# Reading a Binder Interface, One Replacement at a Time

The surface our binder covers is a patchwork: helix faces, strand edges and the loops between them, with greasy patches beside positive charges. It belongs to the Flavin reductase like domain-containing protein from Planctomycetota, and the binder is an 83-residue minibinder. Everything here, structures and binding effects alike, was computed; nothing was measured.

Target sequence: MQKQTDYLEAIKTKYPEQVIIAIAKDPTGRPNPITLGWAMTVSFEPPMWAIAVSEIHYTPSCIRHSKCFTIALPSADQKDAAMFFGSRSGRDIDKFAACPRHCATEPAKKIDSVLLCEAVANFECTLEKEYPAGDHIIFIGKVVSSTINTDPNRRLYTLGPGHKLGAVSAR

Starting binder sequence: SEEDLTPEEREQEREAEEALEELKELIDEYYASDEDDDFYEYVVEQIKRHIEELKEKGNYKGAKRVLRVLMSLESGSDFSPNQ

Backbone model:
Amino acid sequence: MQKQTDYLEAIKTKYPEQVIIAIAKDPTGRPNPITLGWAMTVSFEPPMWAIAVSEIHYTPSCIRHSKCFTIALPSADQKDAAMFFGSRSGRDIDKFAACPRHCATEPAKKIDSVLLCEAVANFECTLEKEYPAGDHIIFIGKVVSSTINTDPNRRLYTLGPGHKLGAVSAR
Amino acid sequence: SEEDLTPEEREQEREAEEALEELKELIDEYYASDEDDDFYEYVVEQIKRHIEELKEKGNYKGAKRVLRVLMSLESGSDFSPNQ
């Protein structure tokens, strides 16, 4: 039986859900990572991802400037890095330089960005379209290259409200 | 822009920014606590307190900005209000 409730109570039932790290270079050429929960695959042919980013954040300007972005799927060992990238602004600091561990990068293969070395996978996206959606911007990225980590690794997820990050045992 | 704001609007911006800065520090402490459940409840209580205080002052725009912090934590959008 369904019971009426407010949005904030109902939305808490969405967990667990994926978490990703989006990376786009800022106008000075510095890679800027952000941790996001609002991402999904949206096309098979061609392969595409969508990410929703708050309009008040730094990352929209980075994506608009560079016209590309990396989507990295963080591993369980990268929980602290994901919390770090999601809790600071790239306007204020160089997030990769300030990150204490599990944040190694390498050059992307096809786009002007970086890959997250310890991620489970990286997807290199060219910016296809953007759409306003209330207080967020949806960026559609066409995948032009993909990588997978050769080491066995559990993927990081958001397990509950308040950005409770963790791995699940099934993988 | 700041130059377009009335004195009342400028004060309301200050009130909201003070609340957001206090909440950012509290949320950082929560993250450092390894996302402790009791601490999260306290964070939610403090966010709601700030919303009510801003509404009581007639600062509905500021209250909406603070509500966005709660929505982000609950719905998993962004991790911080000023990324």
């Amino acid at each position: 039986m369904q019971k009426q409730t407010d949005y904030l109570e109902a939305i808490k039932t969405k967990y667990p859900e994926q978490v990703i790290i989006a990376i786009a270079k800022d106008p000075t050429g510095r890679p800027n990572p952000i941790t996001l929960g609002w991402a999904m695959t949206v096309s098979f042919e061609p392969p595409m991802w969508a990410i929703a980013v708050s309009e008040i954040h730094y990352t929209p300007s980075c994506i608009r400037h560079s016209k590309c972005f990396t989507i990295a799927l963080p591993s369980a060992d990268q929980k602290d890095a994901a919390m770090f990238f999601g809790s600071r602004s790239g306007r204020d600091i160089d997030k990769f330089a300030a990150c204490p561990r599990h944040c190694a990068t390498e050059p992307a293969k096809k786009i002007d960005s970086v890959l997250l070395c310890e991620a489970v996978a990286n997807f290199e996206c060219t910016l296809e379209k953007e759409y306003p959606a209330g207080d967020h911007i949806i960026f559609i990225g066409k995948v032009v290259s993909s990588t997978i980590n050769t080491d066995p690794n559990r993927r990081l997820y958001t397990l509950g409200p308040g950005h409770k990050l963790g791995a699940v045992s099934a993988r | 822009s700041e130059e377009d704001l009335t004195p009342e609007e400028r004060e309301q911006e200050r009130e909201a920014e003070e609340a957001l800065e206090e909440l950012k520090e509290l949320i950082d402490e929560y993250y450092a606590s390894d996302e402790d459940d009791d601490f999260y409840e306290y964070v939610v209580e403090q966010i709601k307190r700030h919303i009510e205080e801003l509404k009581e002052k007639g600062n509905y725009k500021g209250a909406k900005r603070v509500l966005r912090v709660l929505m982000s934590l609950e719905s998993g959008s962004d991790f911080s209000p000023n990324q």

Three regions of the starting binder matter. Near the turn between helices 1 and 2, D34 and E35 form salt bridges with target K79, and D37 with target K164. Along helix 3, L70 and M71 pack on target L8, while E74 pairs with target K12. In the loop after it, F79 sits among target T35, M83, G86, H163 and L165. Each design below was judged against the running best, which at first is this starting binder.

## 1. S75G

The first design carried S75G, at the end of helix 3. Compared with the running best, its predicted binding was equivalent, so the running best stayed. S75 had packed on target I11, and its backbone hydrogen-bonded to target K14 and W38. G75 lost the packing but kept both backbone bonds, which may be why so little changed.

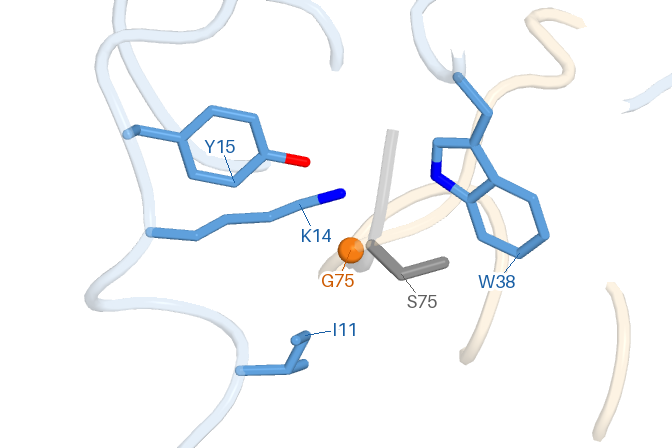
Close-up of S75G, with the old side chain gray, the new one orange and target residues I11, K14, Y15 and W38 blue. The close-ups each come from a single predicted structure, whose polar contacts are dashed; the text follows the consensus of the predictions, so the two can differ.

## 2. E35Y

Next came E35Y, in the loop between helices 1 and 2. As far as binding the target goes, this replacement was predicted to be neutral, and it was not carried forward. E35 had a salt bridge with target K79 and packed on M83 and K164. Y35 gave up the charge pairing but lay against K79, M83, H163 and K164. Broader aromatic contact may have offset the lost charge.

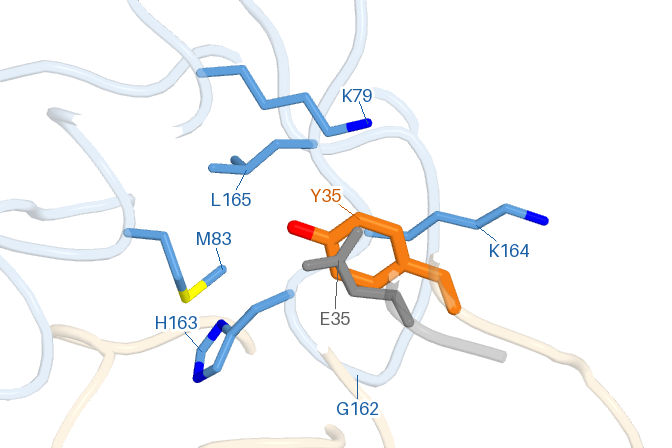
Close-up of E35Y, with target residues K79, M83, G162, H163, K164 and L165.

## 3. Q83R

Q83R changed the last residue of the binder. Its predicted effect, judged against the running best, was neutral, and the running best stood. Q83 had packed on target I34, H57 and G86, with hydrogen bonds to this area from both side chain and backbone. R83 kept only glancing contact with target I56, H57, R88, S89 and R91. The prediction suggests that Q83's many contacts contributed little overall, or that something else compensated.

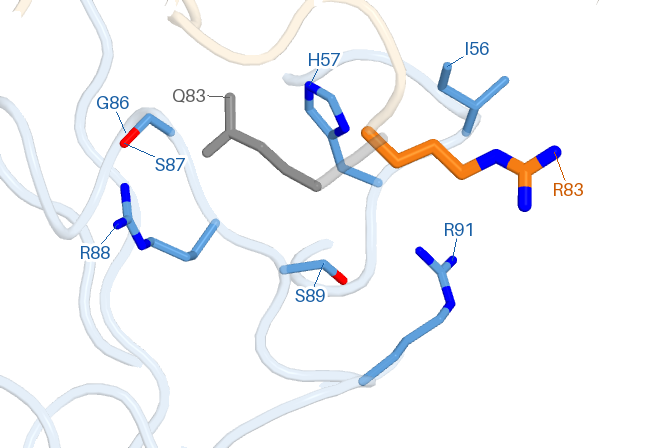
Close-up of Q83R, with target residues I56, H57, G86, S87, R88, S89 and R91.

## 4. Y31V + E35H + D37N + G76E

This design combined Y31V in helix 1, E35H in the following loop, D37N in helix 2 and G76E in the loop after helix 3. Together they appeared to impair binding badly: the prediction was far weaker, and the running best was kept. Y31 had packed on target M83 and S87, E35 and D37 had paired with K79 and K164, and G76 had made a backbone hydrogen bond to Y15. The model could not place the new complex reliably, so its contacts cannot be read. Losing two acids opposite lysines may have hurt, but no single replacement can be blamed.

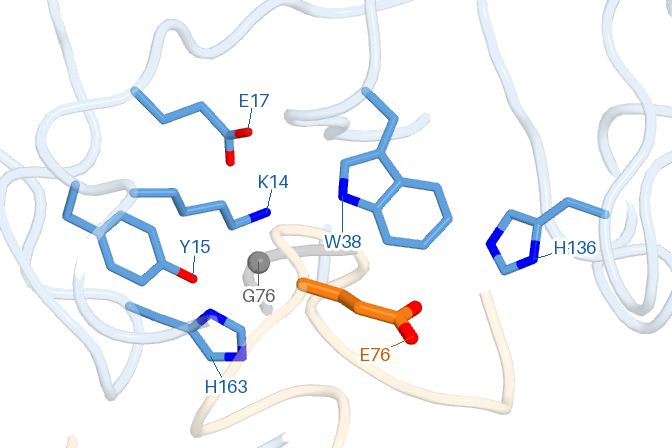
Close-up of G76E, with target residues K14, Y15, E17, W38, H136 and H163.

## 5. E74W

With E74W, in helix 3, binding was predicted to weaken, and the replacement was dropped. E74 had packed on target K12 and formed a salt bridge with it. W74 packed on K12 and L8 and kept the backbone hydrogen bond to Y15, but could not replace the charge pairing. Nearby, binder L70 lost its packing on L8. The likeliest reason is that a neutral ring was a poor exchange for an acid facing a lysine.

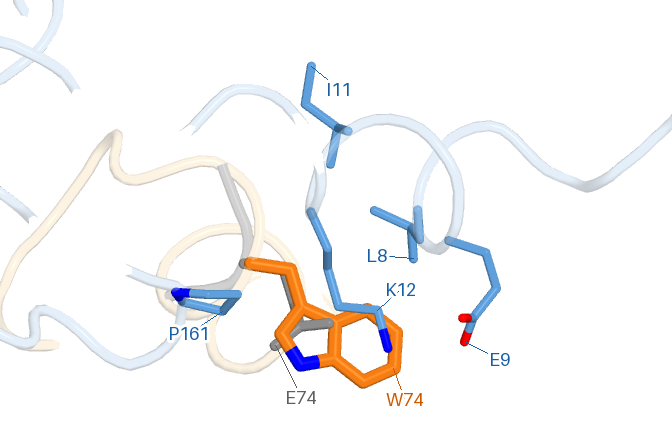
Close-up of E74W, with target residues L8, E9, I11, K12 and P161.

## 6. S77T

S77T, in the loop after helix 3, was predicted to be equivalent to the running best, which remained in place. S77 had packed on target W38, hydrogen-bonded to H136 and paired backbone to backbone with G37. T77 kept the first two contacts and lost the third. Both side chains are small and carry a hydroxyl, which fits the modest change.

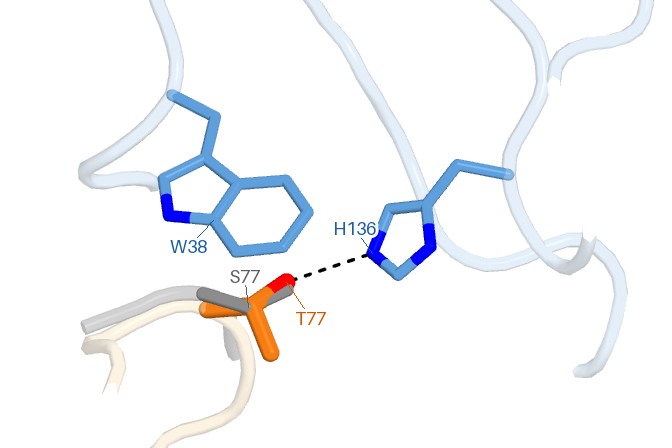
Close-up of S77T, with target residues W38 and H136.

## 7. D37E + F79W + S80D + P81M

Here D37E in helix 2 joined three loop replacements, F79W, S80D and P81M. As far as binding the target goes, the set was predicted to be neutral, and none was carried forward. E37 lost the close salt bridge D37 had made with target K164. W79 packed on the same five residues as F79 and added a hydrogen bond to H163; D80 gained a salt bridge with K95. M81, like P81, made only slight contact. Gains and losses may have cancelled, though the set cannot be separated.

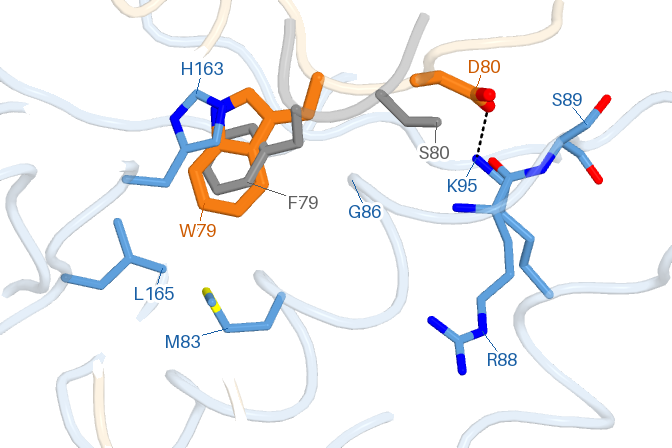
Close-up of F79W and S80D, with target residues M83, G86, R88, S89, K95, H163 and L165.

## 8. L73W + S75N + F79L + P81M

L73W and S75N, in helix 3, came with F79L and P81M in the loop. Judged against the running best, their combined effect on predicted binding was a reduction, so the running best stayed. W73 packed on target G162 and H163, and N75 gained hydrogen bonds to Y7 and K14. But L79 no longer touched T35 or L165, and elsewhere binder Y30 lost its contacts with G162 and D34 its salt bridge with K79. Those losses may outweigh the gains; which replacement caused them is unknown.

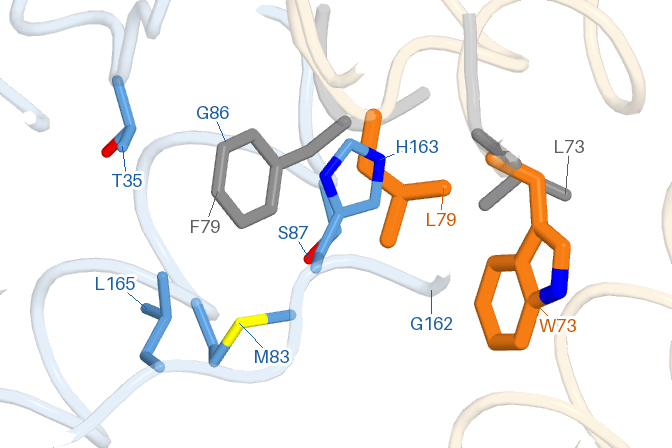
Close-up of F79L and L73W, with target residues T35, M83, G86, S87, G162, H163 and L165.

## 9. S80N

S80N, alone in the loop, appeared to have no effect on predicted binding, and the running best was unchanged. S80 had paired backbone to backbone with target G86 and packed on S87. N80 lost that pairing, but its side chain hydrogen-bonded to the backbone of S87. One polar contact may simply have stood in for another.

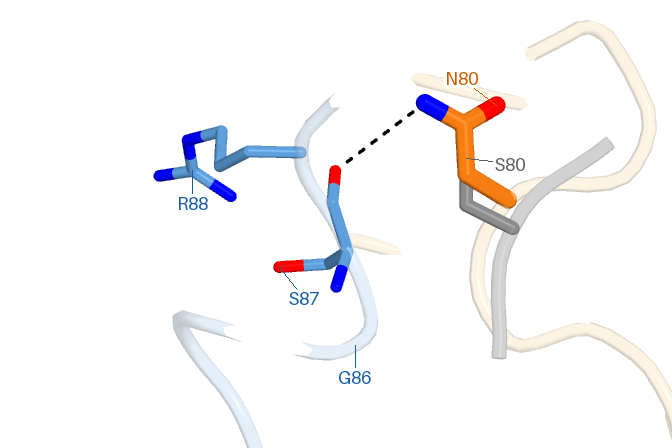
Close-up of S80N, with target residues G86, S87 and R88.

## 10. G76R

With G76R, in the loop just after helix 3, binding was predicted to weaken greatly, and the running best was retained. G76 has no side chain; its backbone hydrogen-bonded to target Y15. With R76, the model again found no reliable placement, so there are no new contacts to interpret. A long side chain may not fit here. G76E had appeared in a similarly poor design, but with three other replacements.

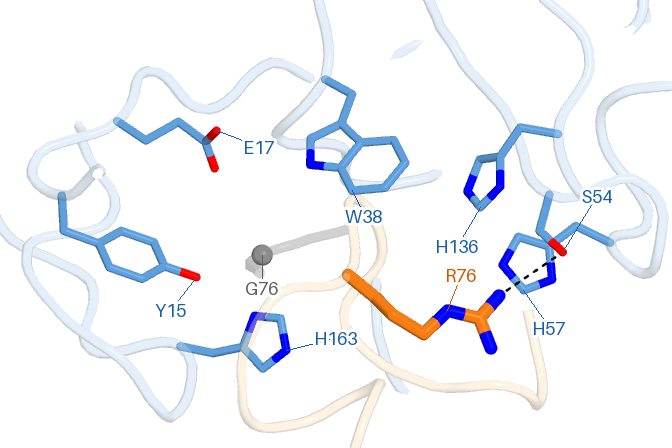
Close-up of G76R, with target residues Y15, E17, W38, S54, H57, H136 and H163.

## 11. L73N

L73N, in helix 3, was predicted to be weaker than the running best and was set aside. L73 had paired backbone to backbone with target G162. N73 kept that bond and even packed on G162, while binder S72 gained a hydrogen bond to H163. The contacts therefore do not explain the loss.

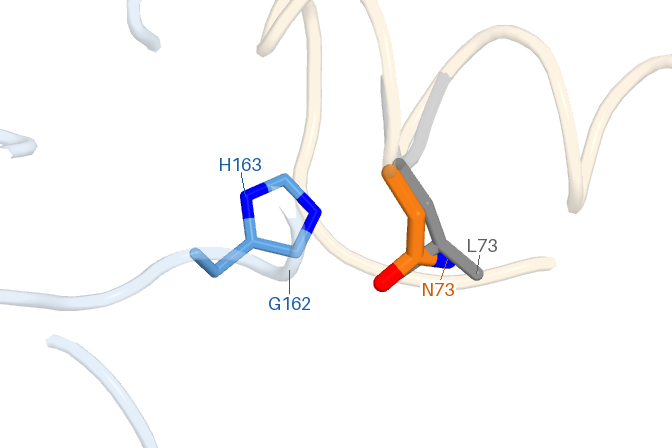
Close-up of L73N, with target residues G162 and H163.

## 12. S77G

S77G returned to the loop position tried earlier as threonine. As far as binding the target goes, it was predicted to be beneficial, and it became the new running best. G77 gave up the packing on target W38 and the side-chain bond to H136, but kept the backbone pairing with G37. Around it, binder D78 bonded to H136, S72 bonded to H163 and L73 packed on G162. Removing the side chain may have let these neighbors settle better.

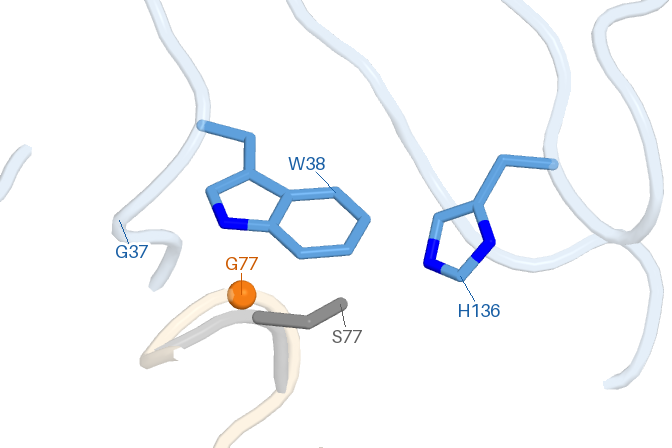
Close-up of S77G, with target residues G37, W38 and H136.

## 13. E35Y

E35Y was now tried again, this time alongside G77. Judged against the running best, its predicted effect was an improvement, and it was carried forward. E35's salt bridge with target K79 gave way to Y35 packing on K79, H163, K164 and L165. The broad aromatic ring may suit this mixed patch. Why the same replacement was neutral before is not clear from the contacts; only the background differed.

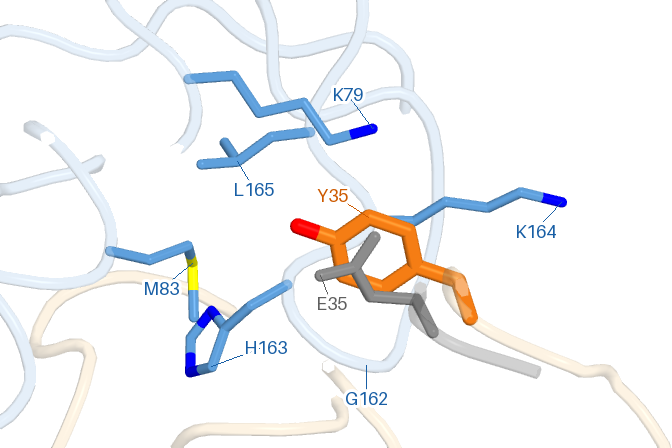
Close-up of E35Y, with target residues K79, M83, G162, H163, K164 and L165.

## 14. Q83T

Q83T, at the binder's last residue, appeared to have no effect on predicted binding, and the running best stayed. Q83 had packed on target I34, H57 and G86. T83 packed on I34, G86, S87 and R88 and hydrogen-bonded to H57, though neighboring N82 lost its backbone pairing with S89. As with arginine, the position seemed tolerant.

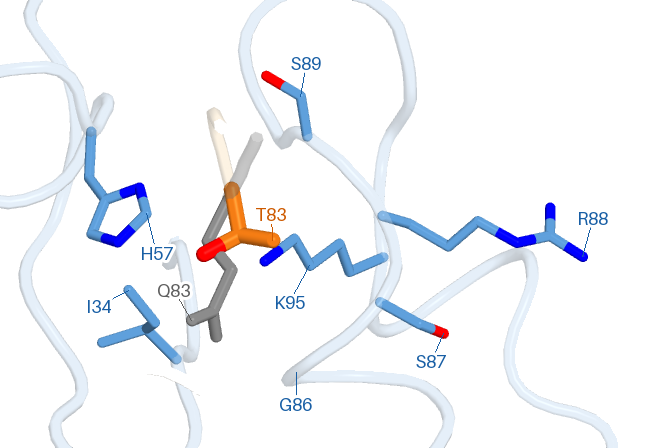
Close-up of Q83T, with target residues I34, H57, G86, S87, R88, S89 and K95.

## 15. E11Q + D78E + F79I + S80N

This design joined E11Q in helix 1 to D78E, F79I and S80N in the loop. With all four, binding was predicted to improve, and they entered the running best together. Residue 11 had no steady target contact before or after. E78 kept its contacts with target H57 and H136, though not the hydrogen bond to H57, and added packing on L36 and a bond to the backbone of S54. I79 kept T35, M83, G86 and H163 but lost V19 and L165. The longer acid's extra reach may have helped, but the four were never separated.

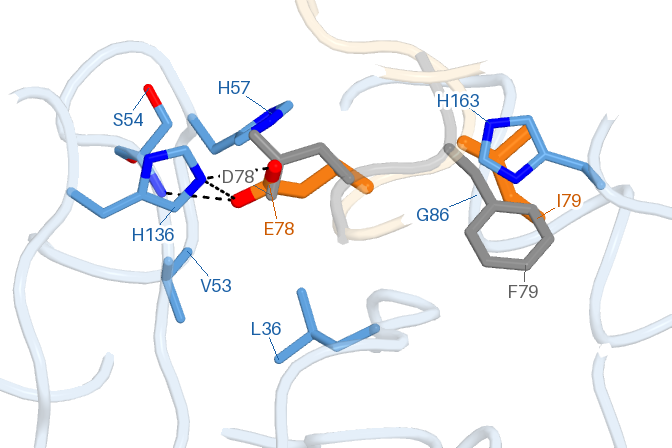
Close-up of D78E and F79I, with target residues L36, V53, S54, H57, G86, H136 and H163.

## 16. Y35Q + E41K + S75G + E78D

Y35Q in the first loop, E41K in helix 2, S75G in helix 3 and E78D in the later loop were tried together. The set was predicted to be weaker than the running best, which was kept. Q35 touched only target K164, where Y35 had also packed on K79 and H163. D78 lost the packing on L36, K41 made no steady contact, and G75 lost I11. Binder D34 also lost its salt bridge with K79. Losing the aromatic ring may have contributed, but the blame is shared.

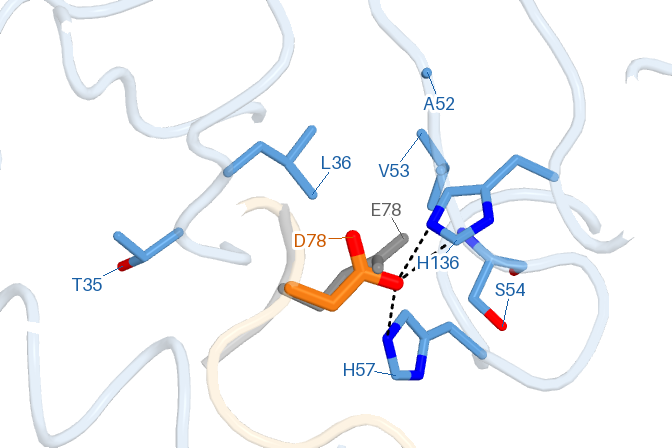
Close-up of E78D, with target residues T35, L36, A52, V53, S54, H57 and H136.

## The final design

The overall best is the design from section 15, carrying S77G, E35Y, E11Q, D78E, F79I and S80N. It was predicted to bind far more strongly than the starting binder.

Final binder sequence: SEEDLTPEERQQEREAEEALEELKELIDEYYASDYDDDFYEYVVEQIKRHIEELKEKGNYKGAKRVLRVLMSLESGGEINPNQ

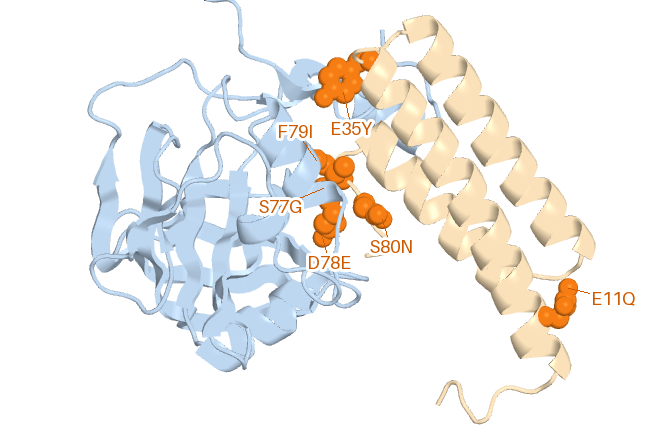
The whole final complex, with the target pale blue, the binder pale orange and the side chains that differ from the start as orange spheres.

## What this target wants from a binder

The predictions favor an acid at 74 to face target K12. Acids at 34 and 37 pair with K79 and K164 in the final model, though their separate worth was not isolated. At 35, a tyrosine across K79, H163 and K164 looks favorable, but its benefit appeared only once G77 was present.

In the loop after helix 3, the predictions favor glycine at 76 and 77. Avoid arginine at 76, and treat glutamate there with suspicion. At 78, either acid can engage H57 and H136; glutamate reaches further, with its advantage unproven. Position 79 wants a hydrophobic side chain in the pocket lined by T35, M83, G86 and H163, with no clear winner among those tried.

Keep leucine at 73, since asparagine was predicted to weaken binding. Positions 75 and 83 look forgiving, as does 80 for asparagine. The broader lesson is that contacts are not all worth the same: some vanished at no predicted cost, and one replacement changed its value with its surroundings.